The binder, an antibody Fv, covers a patch of helix and loop on a KTSC domain-containing protein from Sphingomonas. Its light chain lies mainly against the helices, while its heavy chain meets the loop that follows them.

Target sequence: MRPKRLNSSIIDRVVFDDDAQTLLISFKQSGRYLYSGVPRAIYDALGKAASAGTYFNQCIKGQFPCRPERRRHRPGG

Starting design: VH: DVQLQESGPSLVKPSQTLSLTCSVTGDSISKFRYSWIRKFPGNRLEYMGYVFDKDDTNYNPSLKSRISITRDTSKNQYYLDLNSVTTEDTATYYCANIFRGYWGQGTLVTVSA VL: DIVLTQSPATLSVTPGNSVSLSCRASQSLIGLVHWYQQKSHESPRLLIKATNDRVSGIPSRFSGSGSGTDFTLSINSVETEDFGMYFCQQLNGGPYTFGGGTKLEIK

The structures and changes in binding described here are all predictions, not measurements. Binder residues carry H: or L: for the heavy or light chain, and target residues have no prefix. Numbering is sequential along each chain and follows no antibody scheme.

## Step 1: H:52 and H:99

The mutations are F to N at position H:52 and F to L at position H:99. In the starting design, H:F52 rests on K61 and G62, and H:F99 on Q63 and F64. Predicted affinity falls sharply, and the complex has no reliable model. Losing both rings probably removes much of the packing against this loop, though their shares cannot be separated.

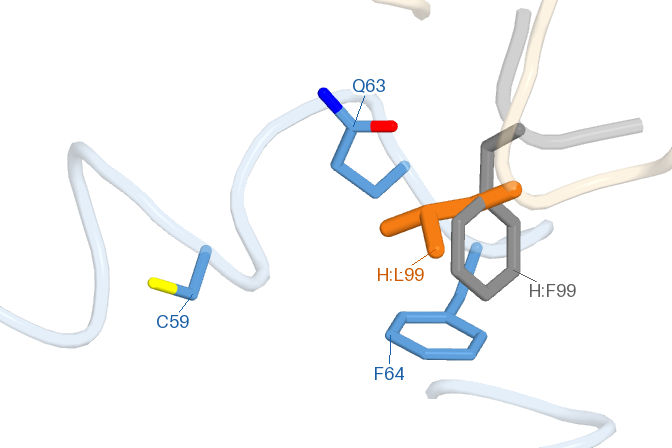
F to L at position H:99 near C59, Q63 and F64, with the old side chain gray, the new one orange and target residues blue. Throughout, dashed lines are the polar contacts of just the one model drawn; the text counts only contacts that most of the models share.

## Step 2: H:33 and L:96

Here R to H at position H:33 joins Y to S at position L:96. H:R33 lies against K61 and G62, hydrogen-bonds to the backbone of N57 and K61, and pairs its own backbone with that of G62. L:Y96 hydrogen-bonds to the Q58 backbone. The pair is predicted to be deleterious, and the binder's placement becomes uncertain. Both replacements may be too short to reach those backbone groups.

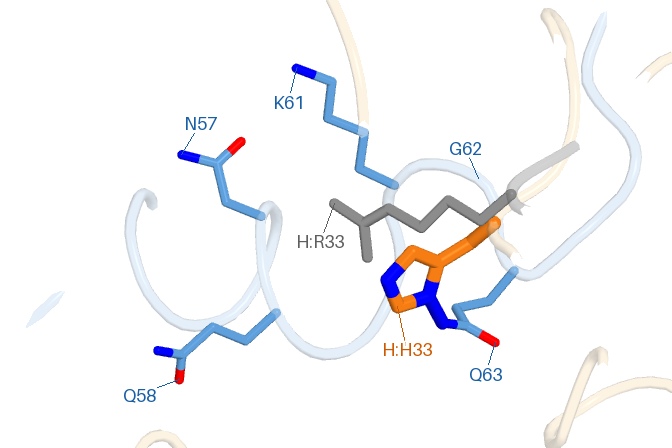
R to H at position H:33, with N57, Q58, K61, G62 and Q63.

## Step 3: H:33 and L:96

The same backbone-binding residues now receive R to T at position H:33 and Y to L at position L:96. The combination is predicted to be severely damaging, with no dependable pose. Threonine lacks arginine's reach and charge, and the leucine side chain cannot hydrogen-bond, so the links to the target backbone plausibly fail.

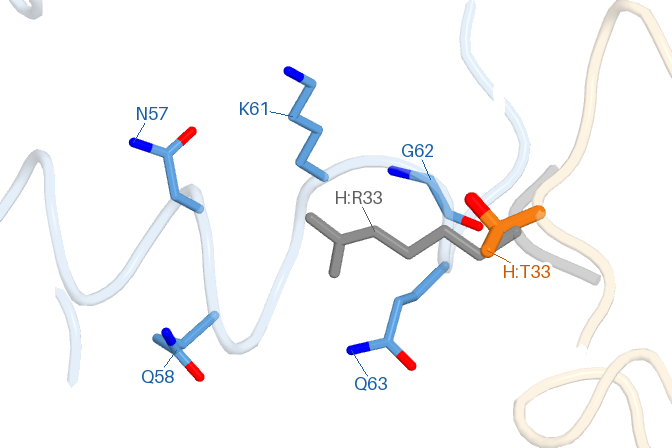
R to T at position H:33, with the variant laid onto the earlier pose beside N57, K61 and G62.

## Step 4: H:33 and L:96

Next come R to K at position H:33 and Y to P at position L:96, again replacing the partners of the N57, Q58 and K61 backbone. They are predicted to be neutral, so the starting design remains the running best.

H:K33 keeps the hydrogen bonds to N57, K61 and G62, while L:P96 makes no lasting contact. H:D53 gains a salt bridge to K61, but H:D56 stops packing there and L:I30 loses its bond to Y55. A long, positive donor at H:33 seems to matter more than the tyrosine at L:96.

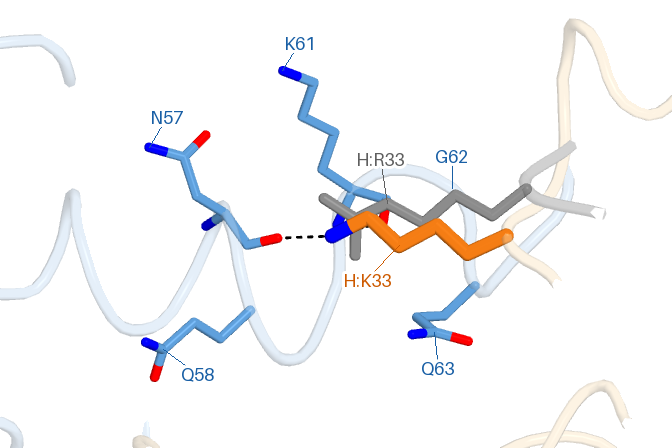
R to K at position H:33, beside N57, K61, G62 and Q63.

## Step 5: L:30 and L:31

In CDR-L1, I to L at position L:30 accompanies G to A at position L:31. L:I30 touches A45 and Y55 and hydrogen-bonds to Y55 through its backbone; L:G31 has no regular partner. Predicted affinity rises, making this the running best.

L:L30 keeps its Y55 contacts and reaches A49 in place of A45, while L:A31 meets A41. Both mutations may improve the nonpolar fit against this alanine-rich surface.

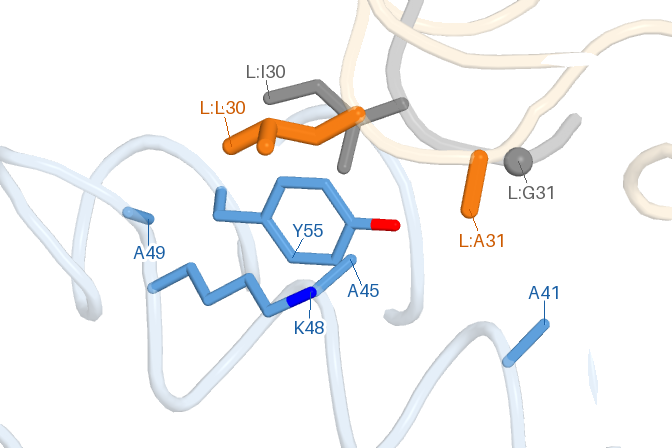
I to L at position L:30 and G to A at position L:31, with A41, A45, A49 and Y55.

## Step 6: L:50 and L:91

This step combines A to F at position L:50 with L to M at position L:91. L:A50 sits against P39 and I42, and L:L91 only grazes Q58 and C59. Both are predicted to be tolerated, without a gain, and neither is kept.

L:F50 trades I42 for F64, L:M91 remains marginal, and L:L30 loses its hydrogen bond to Y55. The extra bulk seems merely to exchange contacts.

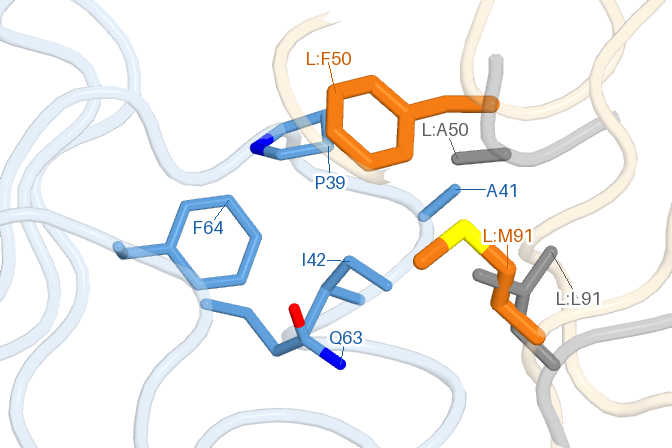
A to F at position L:50 and L to M at position L:91, near P39, I42, Q63 and F64.

## Step 7: H:32 and H:56

The mutations are F to T at position H:32, which covers Q63, F64 and P65, and D to W at position H:56, which touches K61. Predicted affinity falls.

The binder shifts: H:W56 occupies the stretch from G62 to P65, and H:T32 just brushes Q21. H:R33 and H:F52 no longer pack against K61, and L:L30 leaves A49. The new ring apparently finds its surface at the expense of the surrounding fit.

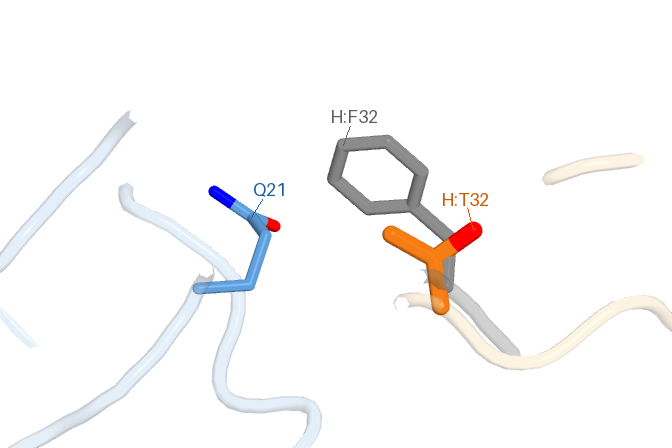
F to T at position H:32 near Q21, with the old binder laid onto the new pose.

## Step 8: H:56 and H:99

D to N at position H:56 comes with D in another place, through F to D at position H:99. The old residues lie against K61 and Q63, respectively. This is predicted to be deleterious.

The binder docks differently, with H:N56 touching P65 and hydrogen-bonding to the C66 backbone, and H:D99 against G37. Removing a charge near K61 and adding one near the nonpolar F64 could each disfavor the earlier arrangement.

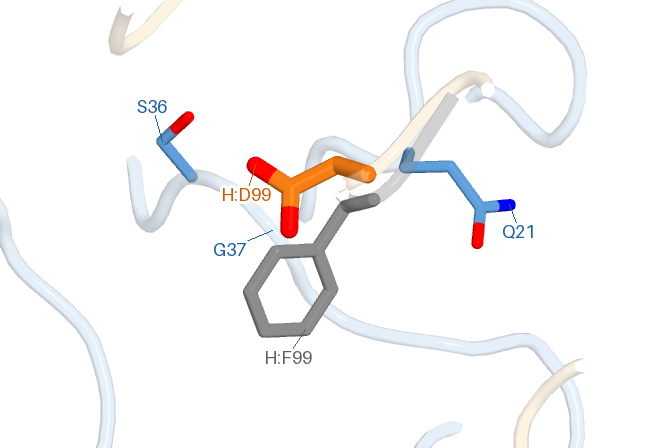
F to D at position H:99 near Q21, S36 and G37, with the old binder laid onto the new pose.

## Step 9: H:99 and L:93

Now F to R at position H:99 is paired with G to L at position L:93. The phenylalanine rests on Q63, and the glycine skims Q58. Predicted affinity falls steeply, and no pose can be trusted. A charge may be costly to bury at H:99, or leucine may restrict a loop that needs glycine's flexibility.

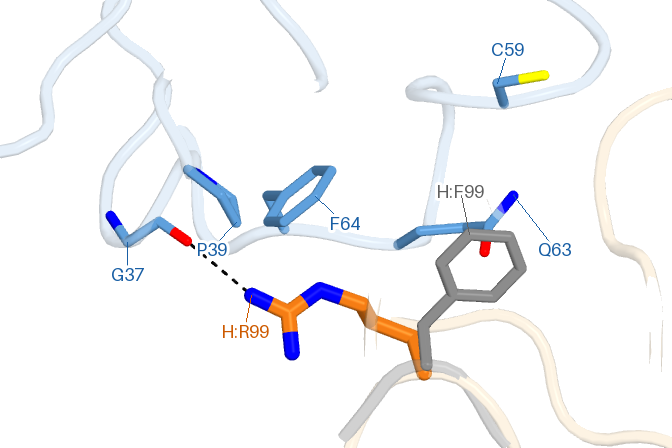
F to R at position H:99, among P39, C59, Q63 and F64.

## Step 10: H:33 and H:52

The heavy chain takes R to Q at position H:33 and F to D at position H:52. Both old residues pack against K61 and G62, and in the running best H:R33 also hydrogen-bonds to the backbone of N57, Q58, K61 and G62. These mutations are predicted to be highly damaging, leaving the pose unresolved. Although aspartate could pair with K61, that seems a poor substitute for the lost ring and positive donor.

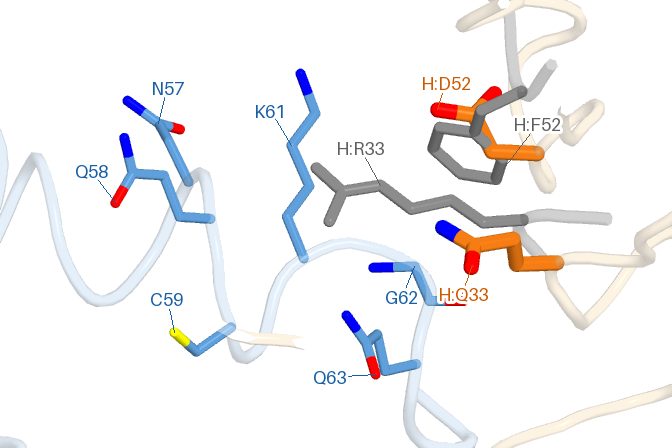
R to Q at position H:33 and F to D at position H:52, with N57, Q58, K61 and G62.

## Step 11: L:30

A single mutation, L to I at position L:30, restores the starting residue while keeping L:A31. The leucine touches A49 and Y55, with a backbone hydrogen bond to Y55. Predicted affinity falls.

L:I30 touches only A45. The two side chains are isomers, so shape is the likely cause: with alanine next door, leucine, which branches farther from the backbone, appears to seat better against Y55.

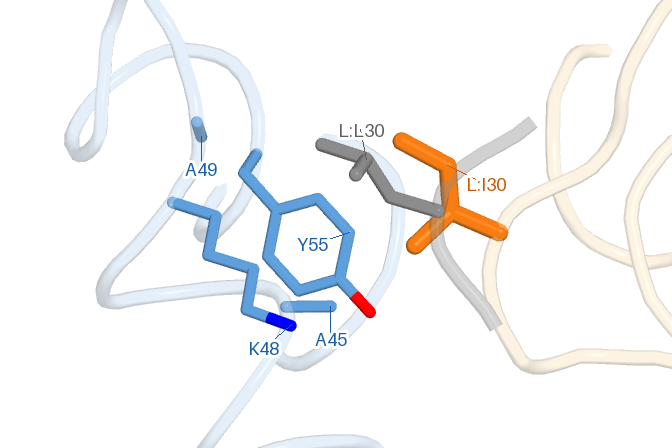
L to I at position L:30, beside A45, A49 and Y55.

## Step 12: H:33 and L:32

R to L at position H:33 changes the residue bonded to the backbone around K61, and L to H at position L:32 changes the one against I42 and C59. Together they are predicted to be strongly deleterious, and no credible pose emerges. One site loses its side-chain donors while a nonpolar patch receives a polar ring; either mismatch could be responsible.

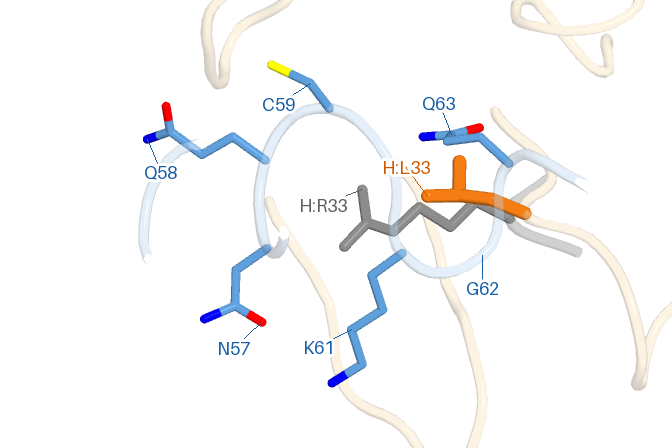
R to L at position H:33, with the variant laid onto the earlier pose near N57, Q58, K61 and G62.

## Step 13: L:92 and L:96

In CDR-L3, the mutations are N to E at position L:92 and Y to Q at position L:96. L:N92 only skirts Y55, Q58 and C59, while L:Y96 hydrogen-bonds to the Q58 backbone. Predicted affinity rises substantially, and both enter the running best.

L:E92 hydrogen-bonds to Y55, packs against Y55 and C59, and bonds to Q58 through its backbone. L:Q96 has no persistent contact. L:L30 gains A45 but gives up its hydrogen bond to Y55. Glutamate's longer reach is a plausible explanation, although neither mutation is tested alone.

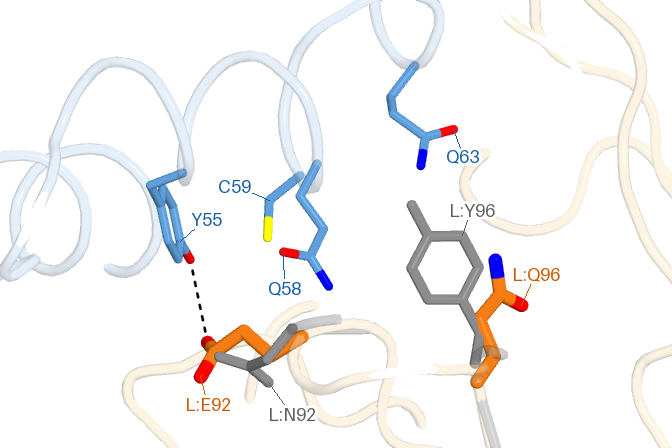
N to E at position L:92 and Y to Q at position L:96, with Y55, Q58, C59 and Q63.

## Step 14: H:99

The only mutation is F to M at position H:99, where the ring now touches P39, Q63 and F64. It is predicted to be advantageous and is carried forward.

H:M99 keeps Q63 and F64, the framework residue L:K49 picks up P39, and L:E92 loses touch with C59. The contacts do not clearly explain the gain, but a flexible nonpolar chain may settle here more easily than a rigid ring.

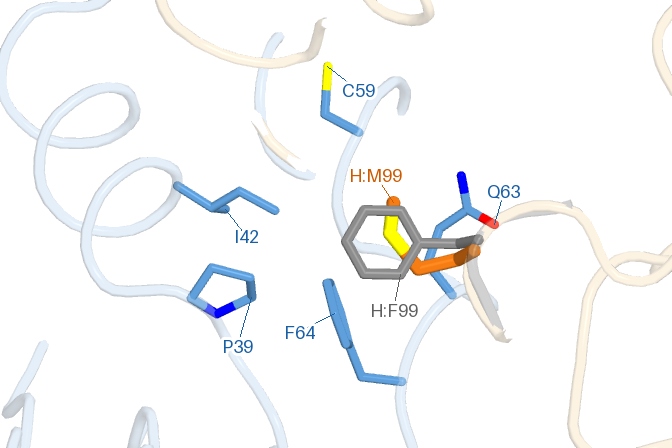
F to M at position H:99, among P39, I42, Q63 and F64.

## Step 15: L:93 and L:96

G to I at position L:93 is combined with Q to Y at position L:96. Neither old residue touches the target consistently. The pair is predicted to be damaging.

L:Y96 recovers its bond to the Q58 backbone, and L:I93 finds no partner. H:R33 gains Q63 and L:E92 regains C59, but the hydrogen bond from L:E92 to Y55 disappears. Either mutation might reshape the loop that positions the glutamate.

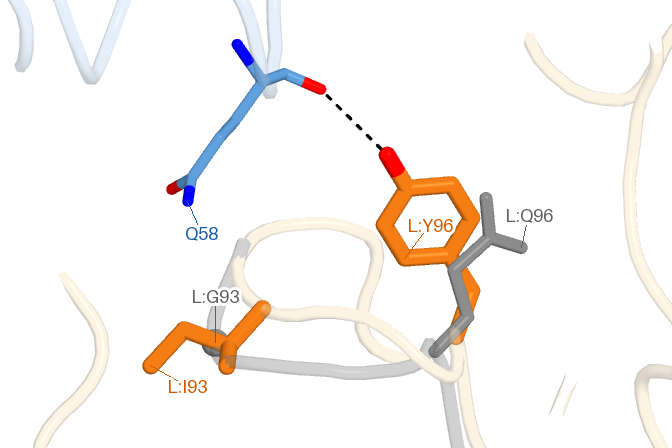
G to I at position L:93 and Q to Y at position L:96, near Q58.

## Step 16: H:56 and L:32

This step makes D to K at position H:56, which touches K61, and L to N at position L:32, which covers I42 and C59. Predicted affinity falls.

H:K56 loses contact, perhaps repelled by K61, which forms a salt bridge with H:D53. L:N32 hydrogen-bonds to Y55 while L:E92 ceases to, and packing around K61 and Q63 rearranges. Swapping one Y55 partner for another probably cannot repay the lost nonpolar cover.

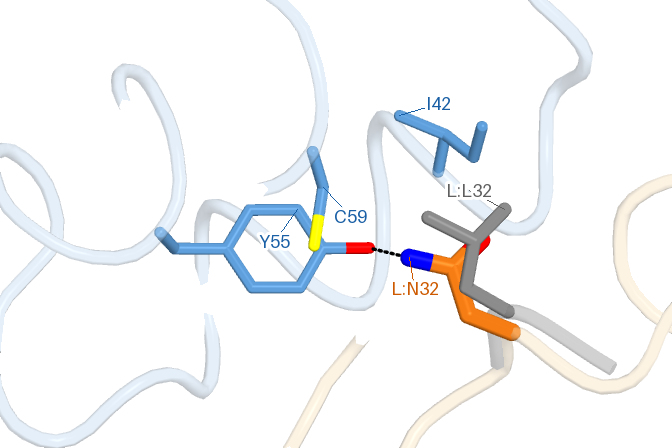
L to N at position L:32, with I42, Y55 and C59.

## Step 17: H:99 and L:31

The mutations are M to Y at position H:99, which rests on Q63 and F64, and A to I at position L:31, which touches A41. They are predicted to be deleterious.

H:Y99 meets I42 and F64, L:I31 spreads over A41, I42 and A45, and L:G94 gains a backbone hydrogen bond to Q58. However, L:K49 and L:A50 both leave P39, and L:A50 also leaves I42. The larger side chains may crowd these neighbors off the target.

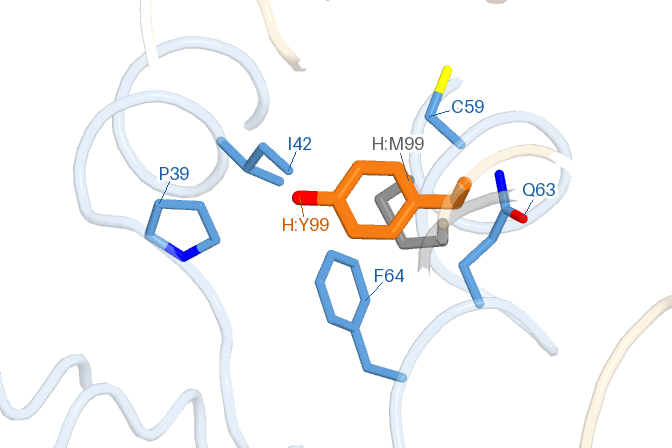
M to Y at position H:99, near P39, I42, Q63 and F64.

## The overall best design

The best design comes from step 14. It carries L:L30, L:A31, L:E92, L:Q96 and H:M99, has a confidently modelled interface, and is predicted to bind far better than the start.

Final design: VH: DVQLQESGPSLVKPSQTLSLTCSVTGDSISKFRYSWIRKFPGNRLEYMGYVFDKDDTNYNPSLKSRISITRDTSKNQYYLDLNSVTTEDTATYYCANIMRGYWGQGTLVTVSA VL: DIVLTQSPATLSVTPGNSVSLSCRASQSLLALVHWYQQKSHESPRLLIKATNDRVSGIPSRFSGSGSGTDFTLSINSVETEDFGMYFCQQLEGGPQTFGGGTKLEIK

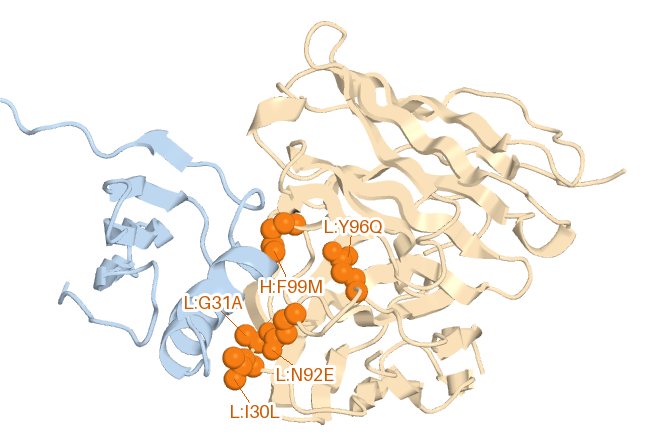
The final complex, with the target pale blue, the binder pale orange and side chains that differ from the start as orange spheres.

## What this target wants

Along the target backbone from N57 to G62, the predictions favor a long, positive hydrogen-bond donor at H:33: arginine, or possibly lysine. They favor keeping H:F32 and H:F52 against the loop from K61 to P65, with H:D56 beside K61, and placing methionine at H:99 over Q63 and F64.

On the helical side, they favor leucine at L:30 against A45, A49 and Y55, leucine at L:32 against I42 and C59, and small side chains at L:31 and L:50. Glutamate at L:92 supplies a hydrogen bond to Y55, in combination with glutamine at L:96, which need not touch the target.

The predictions argue against short or uncharged residues at H:33, charges at H:99, polar residues at L:32, bulk in place of L:G93, and larger side chains that displace their neighbors. Most of this evidence comes from paired mutations; only the preferences for L:L30 over isoleucine and H:M99 over phenylalanine are isolated.